# Reading a nanobody interface with Homeodomain-only protein

The starting design is a nanobody (VHH) of 121 residues, modelled against a largely helical site on Homeodomain-only protein from jawed vertebrates.

Target sequence: MSAEPASGPTEDQVEILEYNFSKTNPHPDPTALCLIAAEAGLSEEETRKWFKQRLAQWRRSEGLPSECRSVTD

Starting nanobody: QVQLVESGGRLVQTGGSLRLSCAASGDTSSINAVGWFRQAPGKEREFVAAINWNGGSTYYADSVAGRFTISRDNAKNTVALQMNSLKPEDTAIYYCAALAETPSGRLKVYWGQGTQVTVSS

Predicted complex (target, then binder):
């Protein structure tokens, strides 16, 4: 068995991302993602990826489809 | 409830420099981050640069990295974009945007009216 830490945001960055997710879910627009990236110290791509995965997790916990048309539109 | 006013846009020659300013008013304590976006004629609005309101972290689009610098005035509610080595492709309306918390506890992006930057060859 191998357990390697996933490449991705640090614990401090995740705290910032979780705050923003809680305040924008389900509809962070692309402009918000660029600004959230600056807040967290991440690239826009890393931030968008995290939000996509996080939204899917949230939908599963709510009993919703894991995939939905754009949350950023 | 945040209001943003851009200023400083004008005509400059290729290779020149220009400094834009974005003045924030209203509930500025609710601002988390501020950024600049731009829109050239016939193109979609694109990200330019952003700064964390409190911590000073910055992020830049690849097209402007090394040429533009975003900063915040410590004594004022203003954010500046210093643009050096300007090129004709930097010609656009530049918009200031702020990510801020609304009274309902949600986050929203607030926009300014834009300021025109024209870079002549």
């Amino acid at each position: 068995m191998s357990a390697e830490p996933a490449s991705g945001p640090t614990e401090d960055q995740v705290e910032i991302l979780e705050y923003n997710f809680s305040k924008t879910n389900p509809h962070p627009d692309p402009t918000a993602l660029c600004l959230i990236a600056a807040e967290a110290g991440l690239s826009e791509e890393e931030t968008r990826k995290w939000f996509k995965q996080r939204l899917a997790q949230w939908r599963r916990s709510e009993g919703l489809p894991s995939e939905c048309r754009s949350v950023t539109d | 409830q945040v209001q943003l006013v851009e200023s400083g846009g004008r005509l400059v020659q290729t290779g020149g420099s220009l400094r834009l300013s974005c003045a924030a008013s209203g509930d500025t304590s609710s601002i988390n981050a501020v950024g600049w976006f731009r829109q050239a004629p016939g193109k979609e609005r694109e990200f330019v640069a952003a700064i964390n309101w409190n911590g000073g972290s910055t992020y830049y689009a690849d097209s402007v990295a090394g040429r533009f610098t975003i900063s915040r005035d410590n004594a004022k509610n203003t954010v500046a974009l210093q643009m050096n080595s300007l090129k004709p492709e930097d010609t656009a309306i530049y918009y200031c945007a702020a990510l801020a918390e609304t009274p309902s506890g949600r986050l929203k992006v607030y926009w300014g009216q834009g300021t025109q930057v024209t870079v002549s060859s």

Every structure and binding outcome here comes from computation, not from measurement. Numbering runs sequentially along each chain rather than by an antibody scheme. Target residues are always labelled as such, and all others belong to the nanobody.

Framework residues F37, F47 and W111 cover target T31 and C34. In CDR1, N32 rests against target E39. In CDR2, N52 touches that glutamate and hydrogen-bonds to its backbone, while Y59 lies along target A38, S43 and E44.

From CDR3, L99 meets target L35 and I36, and V109 meets target T31, A32 and L35. E101 hydrogen-bonds to target Y19 and forms a salt bridge with target K23. The backbones of G105 and L107 also bond to that lysine, and L107 nestles among target N20, K23 and T24.

Each mutant is made from, and compared with, the best design so far, called the reference.

## G105N

Does G105N make this nanobody stickier to the target?

Prediction: No, about equally sticky. G105 in CDR3 hydrogen-bonds to target K23 through its backbone, and asparagine also bonds to that lysine. The added amide seems to bring no net benefit, so the starting design remains the reference.

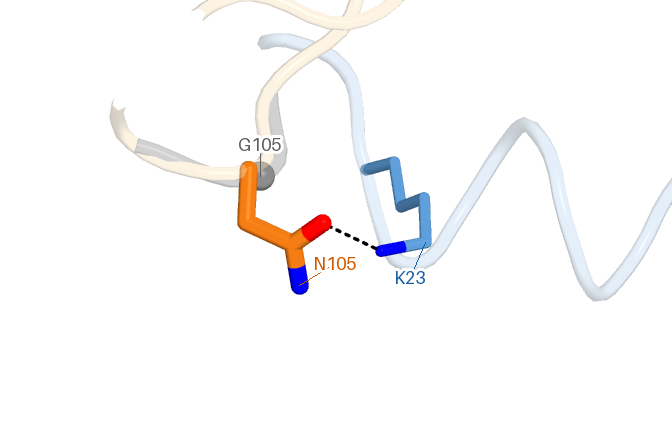
G105N beside target K23, with the old side chain in gray, the new one in orange and target residues in blue. The close-ups each come from a single predicted structure, whose polar contacts are dashed; a bond that most other predictions lack is treated as absent in the text.

## G105A

Would you expect G105A to destabilise the complex?

Prediction: No, stability likely stays the same. The alanine cannot be placed reliably, so the fate of the backbone bond to target K23 is unclear. The position appears to tolerate modest side chains without profiting from them, and glycine stays.

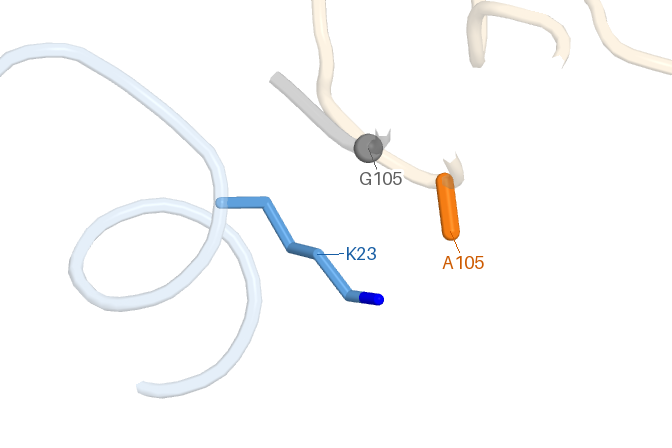
G105A with target K23.

## N32H

Is binding to the target preserved in the N32H mutant?

Prediction: Preserved and improved. Asparagine in CDR1 simply rests against target E39. Histidine keeps that contact, adds a hydrogen bond to the glutamate and reaches target Y19. Its ring can both donate to a carboxylate and lie against an aromatic neighbour, which plausibly explains the gain. N32H joins the reference.

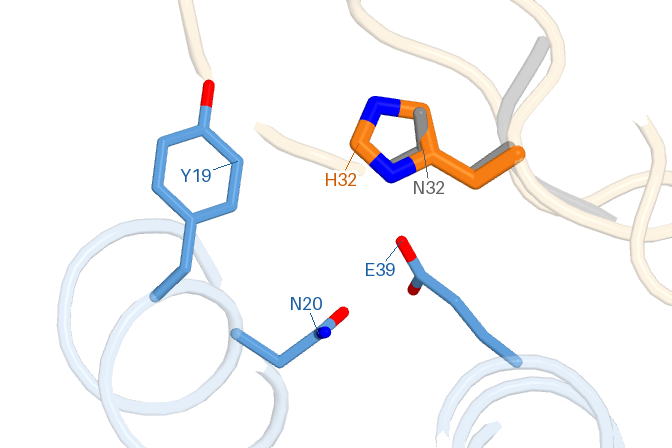
N32H with target Y19, N20 and E39.

## H32E

Does H32E make the nanobody bind the target better?

Prediction: No, it binds far worse. Histidine's contacts with target Y19 and E39 give way to a glutamate whose position is uncertain. A likely reason is that a hydrogen-bond donor becomes a negative charge beside the negative target E39. Histidine stays.

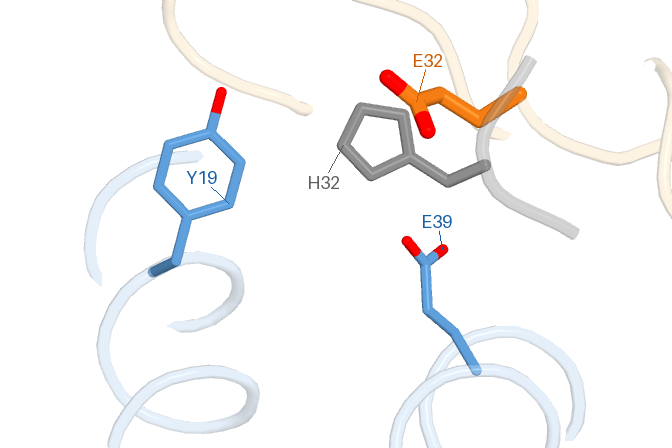
H32E with target Y19 and E39.

## A50S

Would the A50S mutant be a stronger or a weaker candidate for binding?

Prediction: Much weaker, it seems. A50 in CDR2 just grazes target L35 and A38, and the model gives serine no dependable placement. A hydroxyl may be costly beside these nonpolar residues, though such light contacts hardly account for so large a loss. The replacement is dropped.

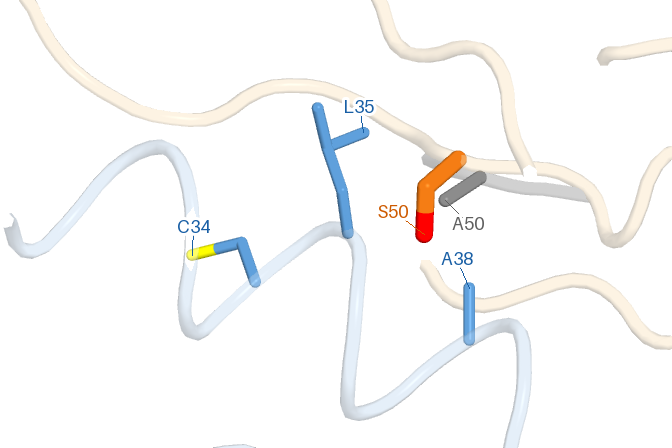
A50S with target C34, L35 and A38.

## A50Y

Does A50Y make the nanobody stickier?

Prediction: No, less sticky. Tyrosine presses on target A38, where alanine only brushes target L35 and A38, and R106 gains contact with target K23. More contact evidently need not help. With serine also disfavoured, the position seems to want a side chain both small and nonpolar, so alanine stays.

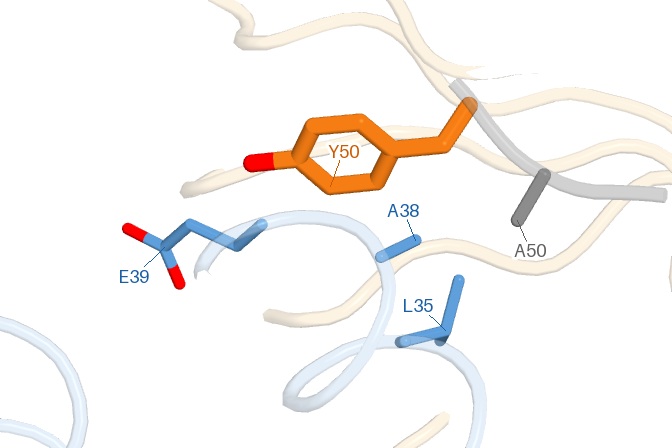
A50Y with target L35, A38 and E39.

## K108D

Would you expect K108D to destabilise the complex?

Prediction: No, the complex is likely stabilised. Neither lysine nor aspartate at this CDR3 position makes lasting contact with the target, so contacts do not explain the gain. Reversing the charge might affect the loop's shape or its electrostatic surroundings. K108D enters the reference alongside N32H.

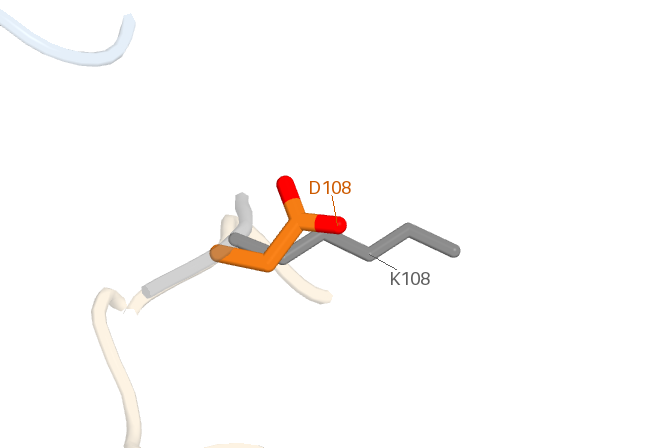
K108D, with no target residue near enough to be drawn.

## E101M and R106D

Is binding preserved when E101M and R106D are made together?

Prediction: No, it is reduced. In this reference, E101 hydrogen-bonds to target Y19, whereas methionine only skims the ring. R106 lightly touches target K23 and N25, and aspartate keeps only a faint contact with the lysine. The lost hydrogen bond is a plausible cause, but the two CDR3 replacements cannot be separated. Neither is kept.

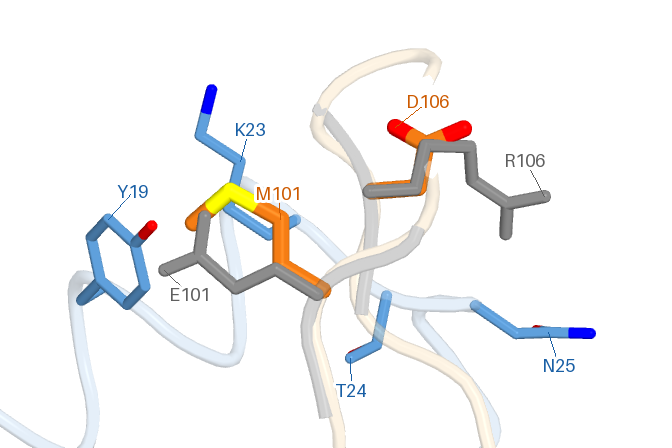
E101M and R106D with target Y19, K23, T24 and N25.

## G55A and S104Y

Do G55A and S104Y together make the nanobody bind better?

Prediction: Yes, binding goes up. Neither position 55 in CDR2 nor position 104 in CDR3 holds a steady target contact, before or after. The changes appear elsewhere: E101 settles against target Y19, G105 gains a backbone bond to target K23 that the reference lacks, and R106 bonds to the backbone of target S22. Meanwhile N52 stops leaning on target E39, and Y59 on target E44.

A better seated CDR3 may outweigh the looser CDR2, although neither replacement can be credited alone. Both join the reference.

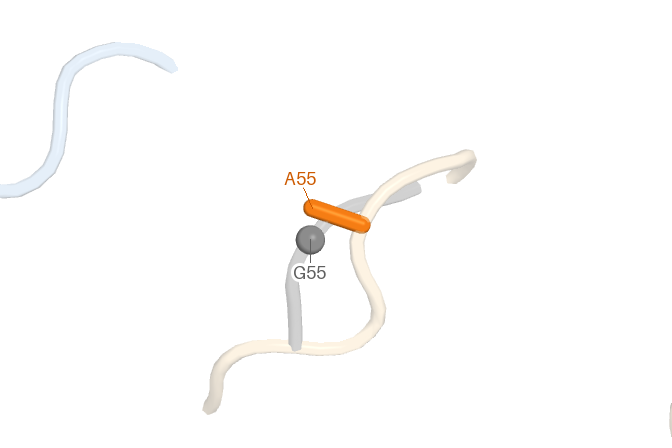
G55A, with no target residue within drawing range.

## R106Y and L107P

Would a mutant carrying R106Y and L107P be a stronger or a weaker candidate?

Prediction: Weaker, it seems. R106 now hydrogen-bonds to the backbone of target S22, K23 and T24, while tyrosine merely lies against target K23. Proline at 107 keeps leucine's contacts with target Y19, K23 and T24, but loses target N20 and the backbone bond to target K23. Proline has no amide hydrogen to donate.

H32 also leaves target Y19 and G105 loses its bond, though N52 gains one to the backbone of target A38. The thinner CDR3 bonding probably matters, but either replacement could be responsible. Both are dropped.

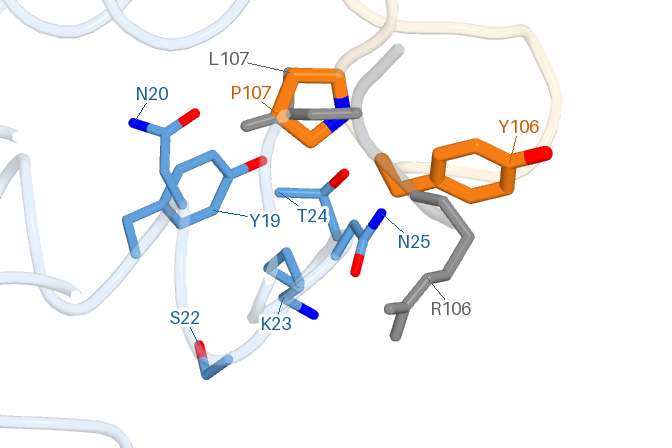
R106Y and L107P with target Y19, N20, S22, K23, T24 and N25.

## A98R

Does A98R make the nanobody stickier?

Prediction: No, less sticky. At the base of CDR3, alanine and arginine alike only graze target L35. N52 gains a bond to the backbone of target A38, but E101 no longer rests on target Y19 and R106 loses its bond to target S22. The long, charged side chain may disturb the loop without earning a useful contact. Alanine stays.

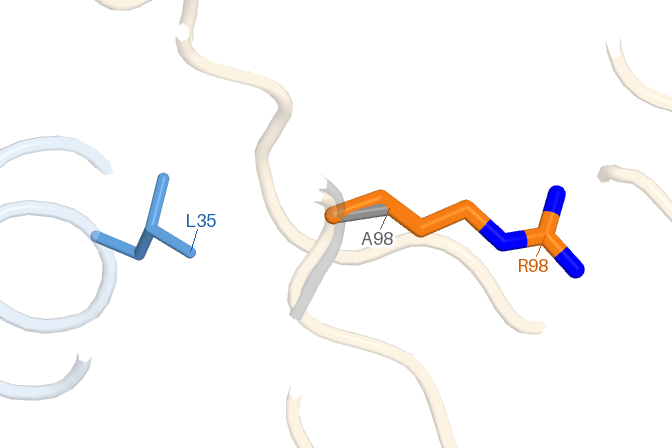
A98R with target L35.

## L99F

Would you expect L99F to destabilise the complex?

Prediction: Yes, it is likely destabilised, and severely. Leucine in CDR3 fits against the hydrophobic target L35 and I36. Phenylalanine keeps both and extends to target N20, while V109 picks up target T31 and R106 loses its bond to target S22. The rigid ring may suit this spot less well than a branched chain, though the contacts alone do not explain the size of the drop. Leucine stays.

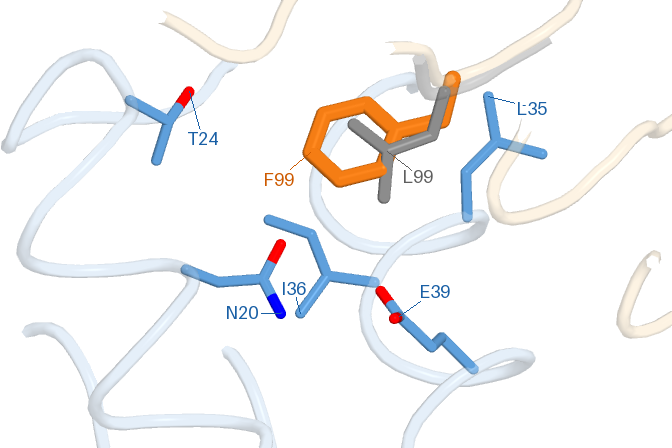
L99F with target N20, T24, L35, I36 and E39.

## R106P

Is binding preserved in the R106P mutant?

Prediction: No, it is greatly reduced. Arginine's bonds to the backbone of target S22, K23 and T24 vanish, leaving proline in faint contact with the last two. E101 also slips off target Y19, and G105 loses its bond to target K23. Arginine is well suited to donating to backbone carbonyls where a helix ends. Proline cannot do this and may also distort CDR3, so arginine stays.

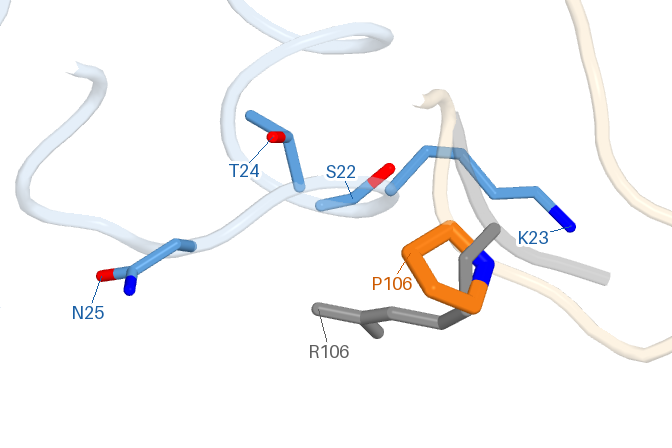
R106P with target S22, K23, T24 and N25.

## A33I

Does A33I make the nanobody bind better?

Prediction: No, it binds far worse. A33 in CDR1 sits against target L35, and isoleucine spreads to target A38 and E39 as well. However, R106 loses its bonds to target S22 and K23 and no longer lies against the lysine. Extra bulk here may shift the nanobody enough to loosen CDR3. The reference is unchanged.

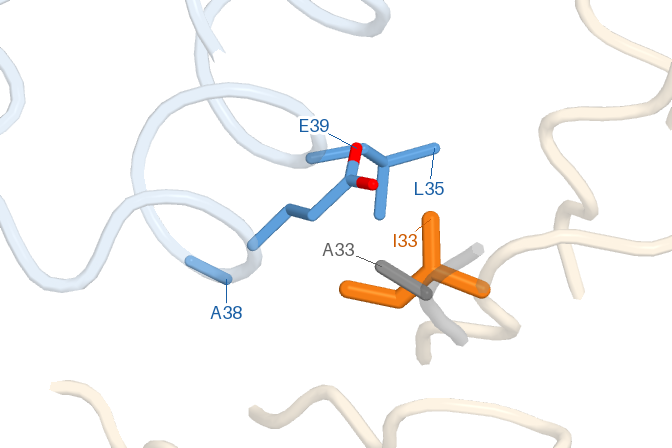
A33I with target L35, A38 and E39.

## L99Y and G105A

Would a mutant with L99Y and G105A be a stronger or a weaker candidate?

Prediction: Much weaker, it seems. Tyrosine keeps leucine's contacts with target L35 and I36, and both touches and hydrogen-bonds to target N20. Alanine at 105 only brushes target K23, without glycine's backbone bond. E101 no longer rests on target Y19, and R106 loses its bond to target K23.

Since G105A is neutral on an earlier reference and L99F is strongly disfavoured, suspicion falls on the ring at 99, though this pair cannot prove it. Neither is kept.

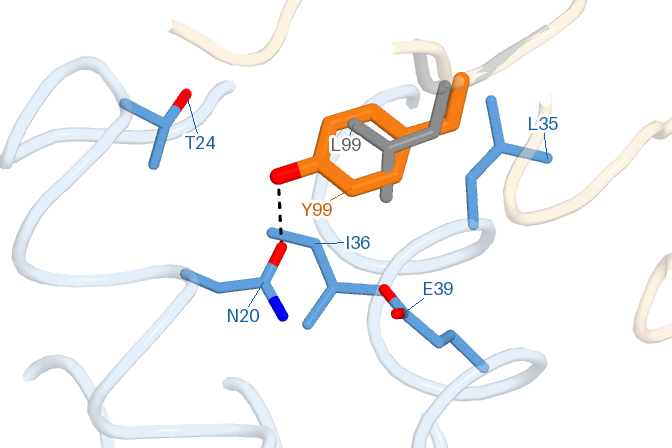
L99Y with target N20, T24, L35, I36 and E39.

## A33P

Does A33P make the nanobody stickier?

Prediction: No, far less sticky. Proline keeps alanine's contact with target L35 and adds target E39, while V109 gains target T31. Yet R106 again loses its bonds to target S22 and K23, and E101 stops resting on target Y19. Together with isoleucine, this suggests little room beyond a methyl group, and proline may also strain CDR1. Alanine stays.

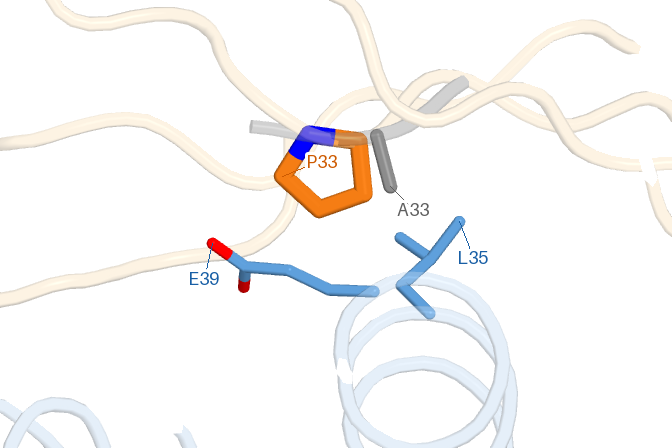
A33P with target L35 and E39.

## G35D

Would you expect G35D to destabilise the complex?

Prediction: Yes, it is likely destabilised by a wide margin. G35 at the end of CDR1 is only just in touch with target L35, whereas aspartate presses against it. A carboxylate held against leucine gives up water without gaining a polar partner, which probably explains the loss. Glycine stays.

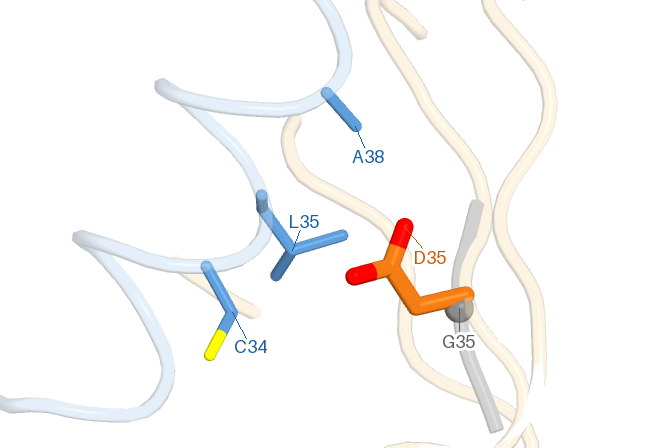
G35D with target C34, L35 and A38.

## E101V

Is binding preserved in the E101V mutant?

Prediction: No, it is sharply reduced. Glutamate both lies against target Y19 and hydrogen-bonds to it, while valine scarcely reaches it. G105 loses its bond to target K23, and R106 loses its bond to target S22 and its close fit against target K23. As with the methionine pair, the result suggests that a long hydrogen-bond acceptor helps anchor CDR3. The replacement is dropped.

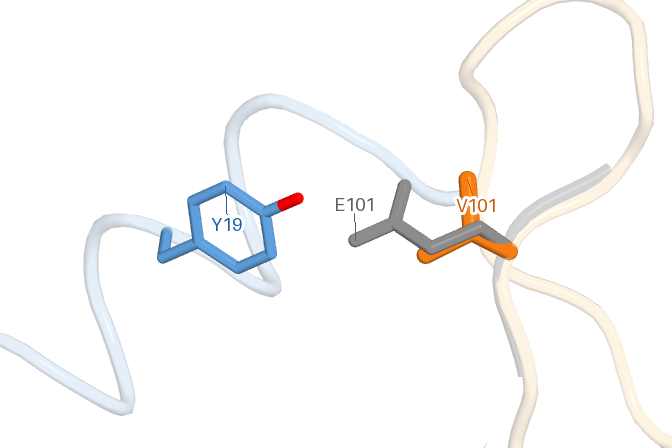
E101V with target Y19.

## The final design

The best design carries N32H, G55A, S104Y and K108D. It is predicted to bind far better than the start, with moderate confidence in the modelled interface.

Final nanobody: QVQLVESGGRLVQTGGSLRLSCAASGDTSSIHAVGWFRQAPGKEREFVAAINWNAGSTYYADSVAGRFTISRDNAKNTVALQMNSLKPEDTAIYYCAALAETPYGRLDVYWGQGTQVTVSS

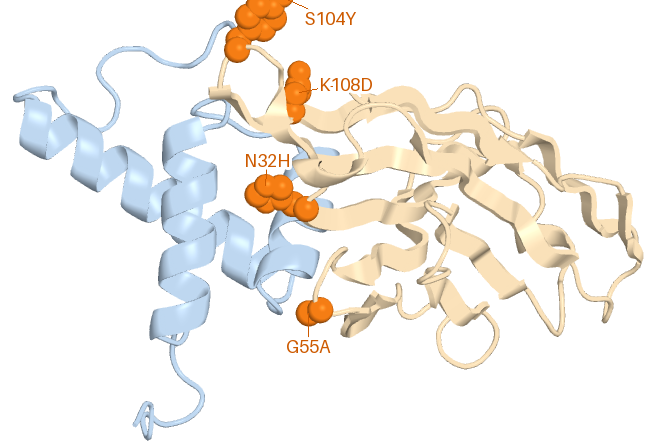
The final complex, with the target in pale blue, the nanobody in pale orange and side chains that differ from the start as orange spheres.

## What this target wants from a binder

The predictions favor a close, nonpolar fit over target T31, A32, C34, L35 and I36, supplied by F37, F47, L99, V109 and W111. Around it they favor small residues: A33, G35, A50 and A98. Added bulk, charge or polarity at those positions is disfavoured in every case tried, as are aromatic rings at 99, even when contact increases.

At the polar edge, they favor H32 meeting target Y19 and E39, with no negative charge in its place, and E101 bonding to target Y19 rather than a hydrophobic substitute. N52 bonds to the backbone of target E39. The stretch from target S22 to T24 is best met by a donor such as R106, supported by backbone bonds from G105 and L107, so proline at 106 or 107 looks best avoided.

Finally, the predictions favor D108 and the pairing of A55 with Y104, none of which steadily touches the target. Positions outside the contact surface are worth exploring, provided the CDR3 hydrogen bonds stay in place.